# An antibody interface with a nucleotidyltransferase domain protein

The target is a polymerase beta nucleotidyltransferase domain-containing protein from Burkholderiales. Its site spans strands, loops and helices, mixing aromatic side chains with acidic patches.

Target sequence: MTKLGDALFSNAQQPILACLFGRPDQWFHVKELIRLTGLGSASVQRELNRLEQGGLIETRRIANLKQVRAFAGSPVFSELRLIVIKTFGVVEVLREALSPLTQEIKFAFVYGSVAQGYDHAGSDIDVMLVSETLSYGQVMTALESAEKKLDRTVQITQYTREEFLERKRKNHPFLTEVLRQPKLMVIGSEDDIDHIG

Starting antibody Fv: VH: EVQLVQSGAEVKKPGSSVKVSCKASGGTFGHSAISWVRQAPGQGLEWMGGIALYSGQINYAQKFQGRVTITADESTSTAYMELSSLRSEDTAVYYCARVIGLSPNREVSWGQGTLVTVSS VL: NFMLTQPHSVSESPGKTVTISCTRSSGTIFRASVYWYQQRPGSAPTTVIYRGSNRPSGVPDRFSGSIDSSSNSASLTISGLKTEDEADYYCQSMGRNLALMVFGGGTKLTVL

Co-folded model of the target and the binder:
Amino acid sequence: MTKLGDALFSNAQQPILACLFGRPDQWFHVKELIRLTGLGSASVQRELNRLEQGGLIETRRIANLKQVRAFAGSPVFSELRLIVIKTFGVVEVLREALSPLTQEIKFAFVYGSVAQGYDHAGSDIDVMLVSETLSYGQVMTALESAEKKLDRTVQITQYTREEFLERKRKNHPFLTEVLRQPKLMVIGSEDDIDHIG
Amino acid sequence: EVQLVQSGAEVKKPGSSVKVSCKASGGTFGHSAISWVRQAPGQGLEWMGGIALYSGQINYAQKFQGRVTITADESTSTAYMELSSLRSEDTAVYYCARVIGLSPNREVSWGQGTLVTVSS
Amino acid sequence: NFMLTQPHSVSESPGKTVTISCTRSSGTIFRASVYWYQQRPGSAPTTVIYRGSNRPSGVPDRFSGSIDSSSNSASLTISGLKTEDEADYYCQSMGRNLALMVFGGGTKLTVL
């Protein structure tokens, strides 16, 4: 299967970029990145050197240990981060985890700080999911692999179609605010949200 | 800035019920998740259940399933916990705790606690 | 579905550093899900660390939180111990719903 990320980045680059640009305010030890990515030490260090030379990450040394993080001062920082989040960094991971359940999901999307582009290393990944038939437990179980891969908690807001429509009709404060914010679609499209009635 | 004010202490007989209130101020109430946590004398914190108002999800700890009911009234910004079929071992301080689901910080705010004494 | 295990008690002298551990029995411990509370006798719990390593306003910087993924544990570290730090300390993890809380058994900190 060819993923959108595979067209843009190598297999070695993708997991490194997912760590660094998925948690851009976090400093990582190089050993931590080797563990999180599952790549070999030489491969990780070669890619980190390339990213540093391109001005995409910054480094420091603490107690003889090299640490790295995404460089927010890079002219392409926001764009690269958004590409990573929309692909192998968040959205594609969630889509893959939910793929066995796709036929039972009306739509699902990321909202909150991740979708707005200002999340921190401690931020949850907030997902809204509408389904007539799926239990909360089925969705939580499906997302276990995504949480492990992302090394982040996924927070689920789940509605049935009727619960969603009722809250939309009544202008429930939470749903109103979520629908006003940027969304990253995981399953379905913005059109599916607009026409669920 | 977020404040939770709970109802006052109660003395109850075994077999009766108690309903504790938790009034929230600060932030939008409908964005809240509210948990109920109790602490028996000399014991640790024990989660009883909670309501995520933003989703309508209500979950109860297995130990309290069938005896605890958690509700909320958005018009008064108040959550409630009702515990039925009280026993002496239900003597505890009952706390509410609140997190605002759209807040990036997601700090937990605690109510002051409500002492419920169950004595025969 | 999981448990959080803390030591029952720890003690240390004023001015020293103490670390209180919190080990998750199954599933991955995530930084974003970890909270630490201080509770003095007769008082409600107060948050000293939220989301793994963040301090609420008013909590001294001598309180810090960390995660060790290899041991699947979180730690609360208190440096420069003061006698007023003597309290019970609880770790807590959020579930995938913010109203789902799992508490550790608590650790009594004695400052000698």

Binder residues are marked HC (heavy chain) or LC (light chain), and unmarked residues belong to the target. Numbering runs sequentially along each chain. All structures and binding changes here come from computational prediction, not measurement.

## The first and second heavy-chain loops

Introduced into the starting design, HC Ser55Arg produces a large predicted loss in binding. The serine, in CDR-H2, rests against Thr157 on a target strand. The mutant cannot be placed reliably, so crowding by the long, charged arginine is only a guess. The starting design remains the incumbent, meaning the best so far.

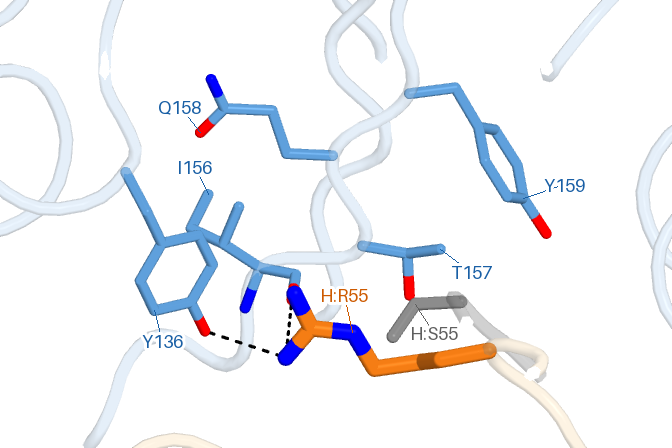
HC Ser55Arg near target Tyr136, Thr157 and Tyr159, with the old side chain gray, the new one orange and target residues blue. These views use one predicted model apiece and draw its polar contacts as dashes; the text counts only contacts that most of the models share.

As a result of HC Gly30Ser, predicted affinity increases, and this mutant becomes the incumbent. The CDR-H1 glycine grazes His172 and Phe174, and serine adds only a light touch on Pro173. Elsewhere, LC Arg96 gains a salt bridge to Glu144. Serine may help by making the loop less flexible, since its own contacts explain little.

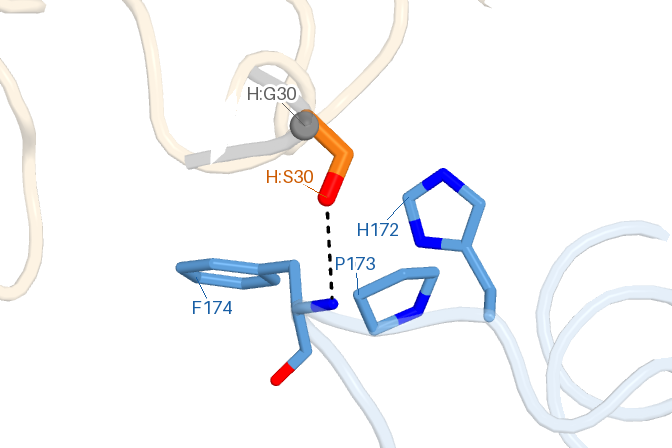
HC Gly30Ser beside target His172, Pro173 and Phe174.

## The target's strands and acidic loop

The model suggests that LC Arg51Lys with LC Leu98Phe leaves affinity lower than before, so neither is kept. In CDR-L2, lysine hydrogen-bonds to the Gly122 backbone, where arginine only brushes Gly122 and Ser123. In CDR-L3, phenylalanine still lies against Gln155 but lacks leucine's backbone hydrogen bond to it. LC Arg96 picks up such a bond, while LC Phe30 loses contact with Arg152. The loss cannot be assigned to either replacement alone.

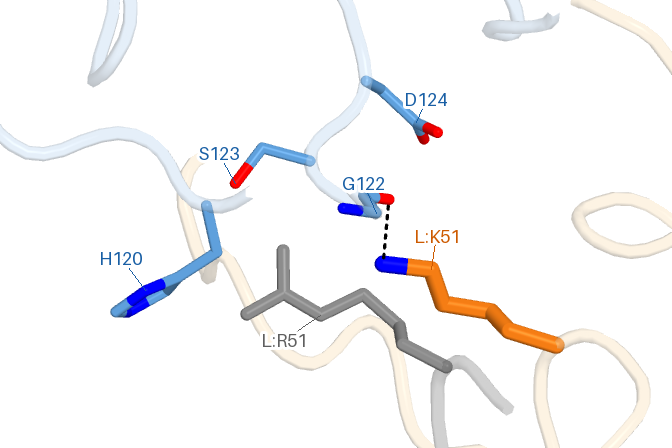
LC Arg51Lys beside target Gly122, Ser123 and Asp124.

If HC Ser55Asn is tested, it should come out behind the incumbent. Asparagine keeps the Thr157 contact and reaches Tyr159, but the bridge from LC Arg96 to Glu144 disappears. With two larger side chains faring worse, this position seems to prefer a small one, and serine stays.

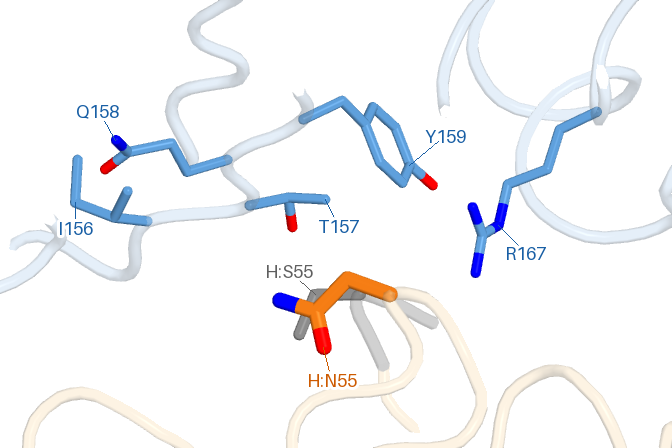
HC Ser55Asn near target Thr157, Tyr159 and Arg167.

Placed in the incumbent, LC Asn54Arg produces no net change in predicted binding. This CDR-L2 asparagine has no consistent partner, whereas arginine reaches His120. A new contact at the rim apparently adds little, and the replacement is dropped.

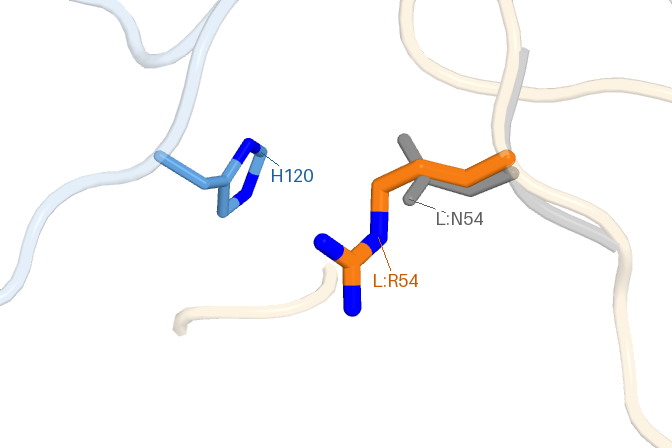
LC Asn54Arg beside target His120.

With HC Tyr54Trp, modelled affinity holds. Either ring lies against Thr157 and Phe174, and the backbone hydrogen bond to Tyr159 persists. LC Arg96 trades its Glu144 salt bridge for a backbone hydrogen bond to Gln155. Tyrosine seems to supply enough aromatic surface already, and it is retained.

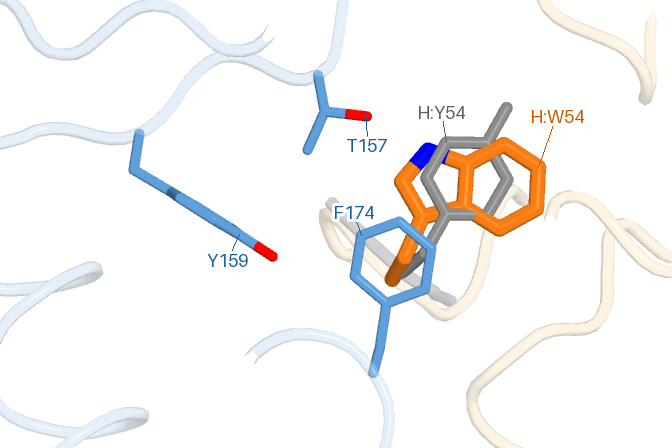
HC Tyr54Trp among target Thr157, Tyr159 and Phe174.

The model suggests that HC Arg106Gln leaves affinity far lower than before. This CDR-H3 arginine forms salt bridges with both Asp124 and Asp126, which neutral glutamine cannot do. The mutant has no trustworthy bound arrangement to inspect, but lost charge pairing is the likely cause. Arginine stays.

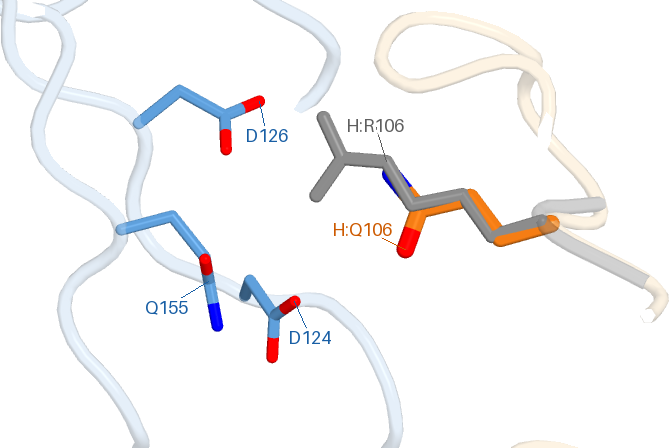
HC Arg106Gln, laid onto the earlier design's pose, with target Asp124, Asp126 and Gln155.

## The edges of the site

If HC Ser30Arg and HC Gly56Asp are tested together, they are expected to fall far behind the incumbent. The serine skims His172, Pro173 and Phe174, and the CDR-H2 glycine just reaches Arg167. The mutant's placement is too uncertain to give new contacts. Added bulk, new charges or the loss of glycine's backbone freedom could each be responsible, and neither replacement is carried forward.

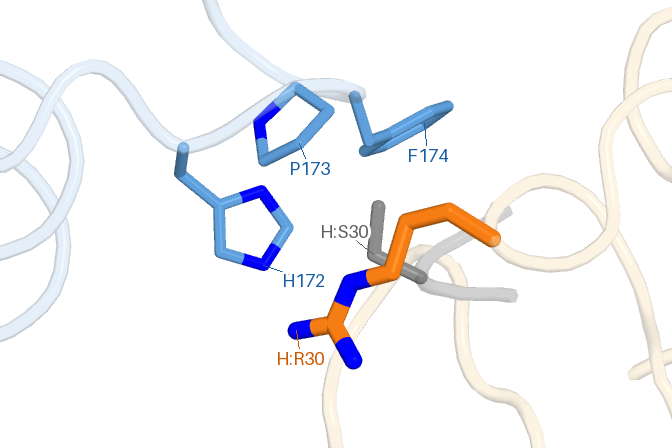
HC Ser30Arg near target His172, Pro173 and Phe174.

Introduced together into the incumbent, LC Arg31Leu and LC Leu98Ser produce a predicted loss in binding. In CDR-L1, leucine settles against Ala121 and Gly122, replacing arginine's glancing contacts with Gln26 and Ala121. LC Ser98 keeps the backbone hydrogen bond to Gln155 but gives up the packing. Both mutants lacking LC Leu98 fare worse, hinting that its size suits this spot, though each carries a second replacement. The incumbent stands.

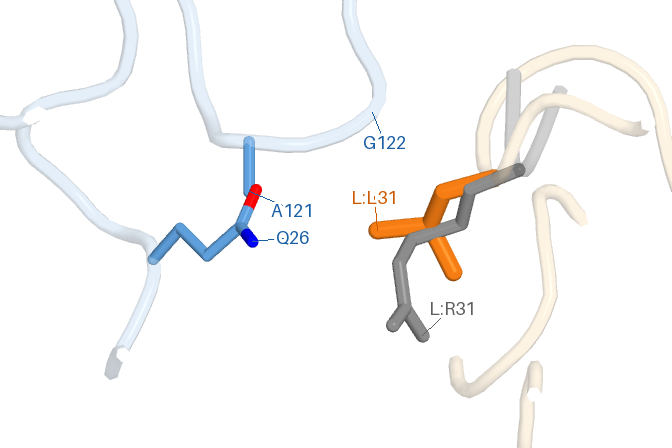
LC Arg31Leu near target Gln26, Ala121 and Gly122.

## The aromatic surface around Phe174

As a result of HC Leu102Tyr, computed affinity decreases. The CDR-H3 leucine nestles against Tyr111, Phe174 and Glu177. Tyrosine loses Phe174 while adding contact with Gly112 and hydrogen bonds to Gln116 and Gln181, and HC Arg106 gains packing against Asp124. Hydrogen bonds must compete with water, so these may not repay the lost nonpolar contact. Leucine is kept.

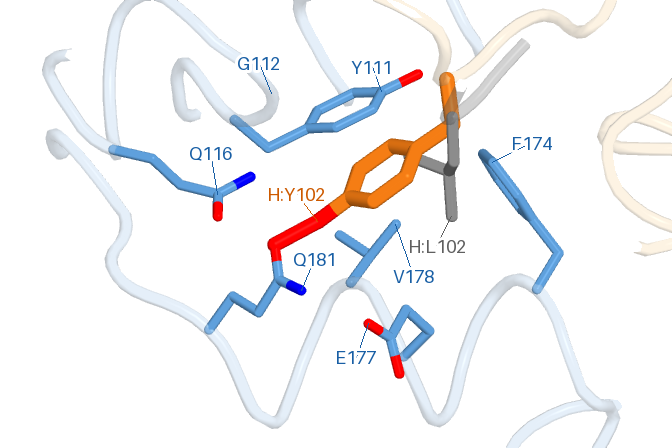
HC Leu102Tyr among target Tyr111, Gln116, Phe174, Glu177 and Gln181.

The model suggests that HC His31Phe with HC Gln57Met leaves affinity higher than before, and both enter the incumbent. In CDR-H1, histidine rests on Phe174, while phenylalanine covers Pro173, Phe174 and Glu177. In CDR-H2, methionine takes over glutamine's contact with Tyr136. Each puts a less polar side chain against a target ring, which plausibly helps, although their contributions cannot be separated. The bridge from LC Arg96 to Glu144 is lost, so it appears dispensable.

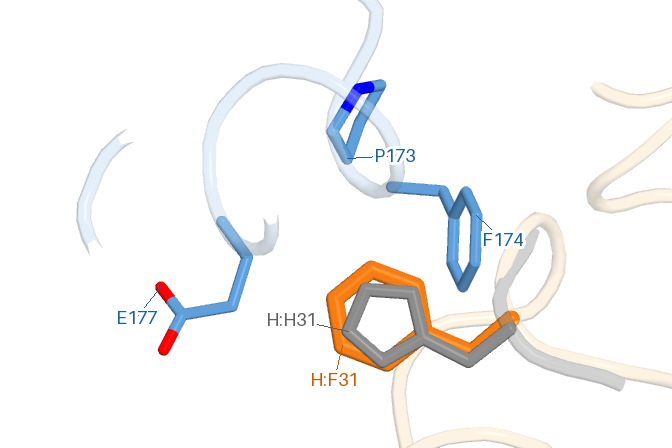
HC His31Phe beside target Pro173, Phe174 and Glu177.

## The first and third light-chain loops

If LC Phe30Leu and LC Asn97Asp are tested together, they should come out level with the incumbent. Leucine keeps phenylalanine's contacts with Glu147, Asp151 and Thr153 but misses Arg152. The backbone hydrogen bond at LC position 97 moves from Gln155 to Tyr136, and LC Arg96 loses its main-chain pairing with Ile156. These shifts seem to cost little overall, but the pair is not adopted.

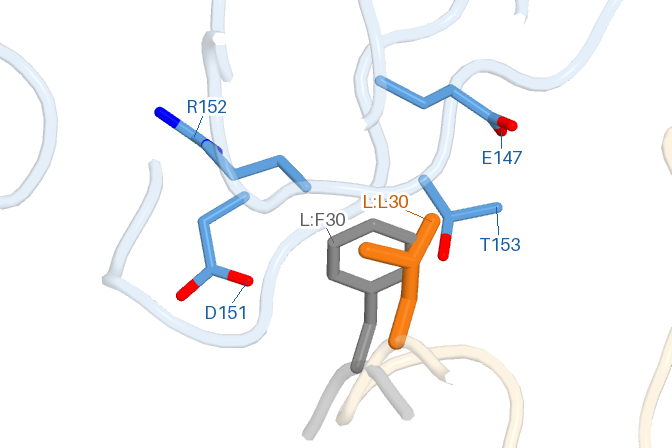
LC Phe30Leu with target Glu147, Asp151, Arg152 and Thr153.

Introduced alone, LC Phe30Leu produces no net change in predicted binding. Again only the Arg152 contact is lost, so a smaller hydrophobic side chain appears sufficient. The comparison also suggests that LC Asn97Asp is roughly neutral in the preceding pair. Phenylalanine remains.

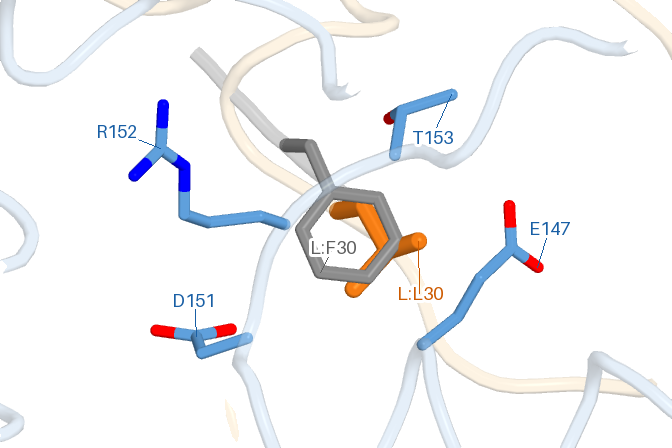
LC Phe30Leu near target Glu147 and the stretch from Asp151 to Thr153.

Following LC Arg31Asn, expected affinity holds. Arginine's faint contacts with Gln26 and Ala121 vanish, and asparagine finds no lasting partner. Those contacts probably contribute little, and the incumbent is unchanged.

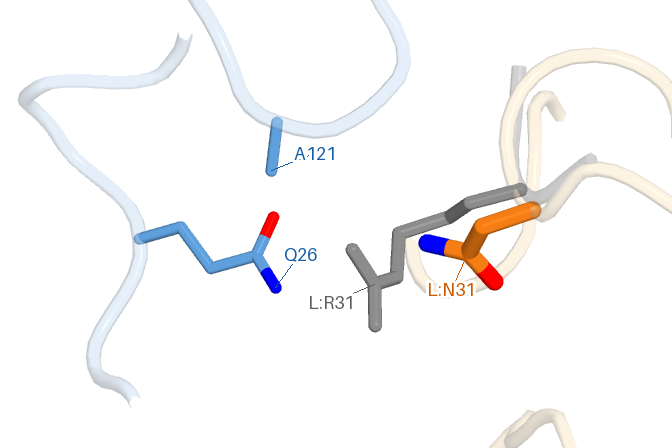
LC Arg31Asn near target Gln26 and Ala121.

## The third heavy-chain loop

The model suggests that HC Gly101His leaves affinity higher than before, and the replacement is kept. Glycine makes no stable contact, whereas histidine hydrogen-bonds to Tyr111 and fits against Tyr111, Asp126 and Phe174. Its polar ring seems well suited to unused space between aromatic and acidic residues, apparently outweighing a lost contact between LC Ala32 and Gly122.

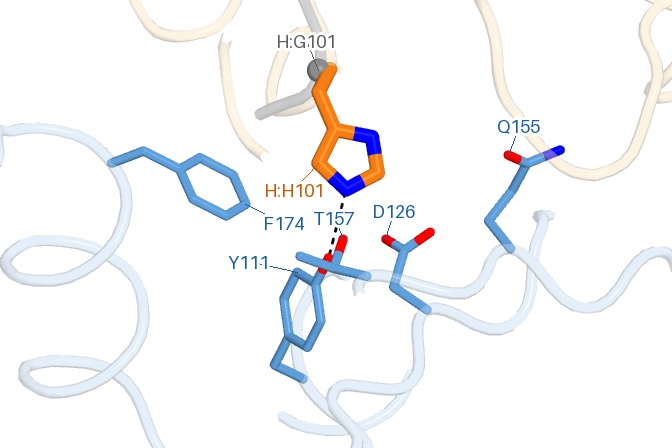
HC Gly101His among target Tyr111, Asp126 and Phe174.

## The whole interface

The best design carries HC Gly30Ser, HC His31Phe, HC Gln57Met and HC Gly101His, with the light chain unchanged. It is predicted to bind far better than the starting design, and its interface is modelled with confidence.

Final sequence: VH: EVQLVQSGAEVKKPGSSVKVSCKASGGTFSFSAISWVRQAPGQGLEWMGGIALYSGMINYAQKFQGRVTITADESTSTAYMELSSLRSEDTAVYYCARVIHLSPNREVSWGQGTLVTVSS VL: NFMLTQPHSVSESPGKTVTISCTRSSGTIFRASVYWYQQRPGSAPTTVIYRGSNRPSGVPDRFSGSIDSSSNSASLTISGLKTEDEADYYCQSMGRNLALMVFGGGTKLTVL

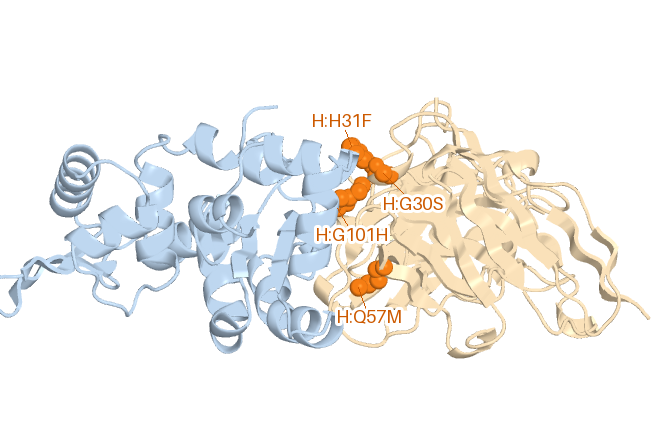
The final complex, with the target pale blue, the binder pale orange and side chains that differ from the start as orange spheres.

The predictions favor covering the target's Tyr111 and Phe174 surface with HC His101, HC Leu102 and an aromatic ring at HC position 54. They also favor HC Phe31 together with HC Met57, the latter against Tyr136. Next to this packing, Asp124 and Asp126 appear to need the positive charge of HC Arg106.

On the light chain, the favored design pairs LC Arg51 with Asp124 and LC Arg96 with Glu147, while LC Leu98 and the backbone of LC Gly95 meet Gln155. LC position 30 accepts either phenylalanine or leucine, and single replacements at LC positions 31 and 54 make little difference.

Serine is the preferred residue among those tried at HC positions 30 and 55. The predictions argue against enlarging HC Ser55, neutralizing HC Arg106, or trading the contact between HC Leu102 and Phe174 for extra hydrogen bonds. More tentatively, because the evidence comes from paired replacements, they favor leaving HC Gly56 and LC Leu98 alone.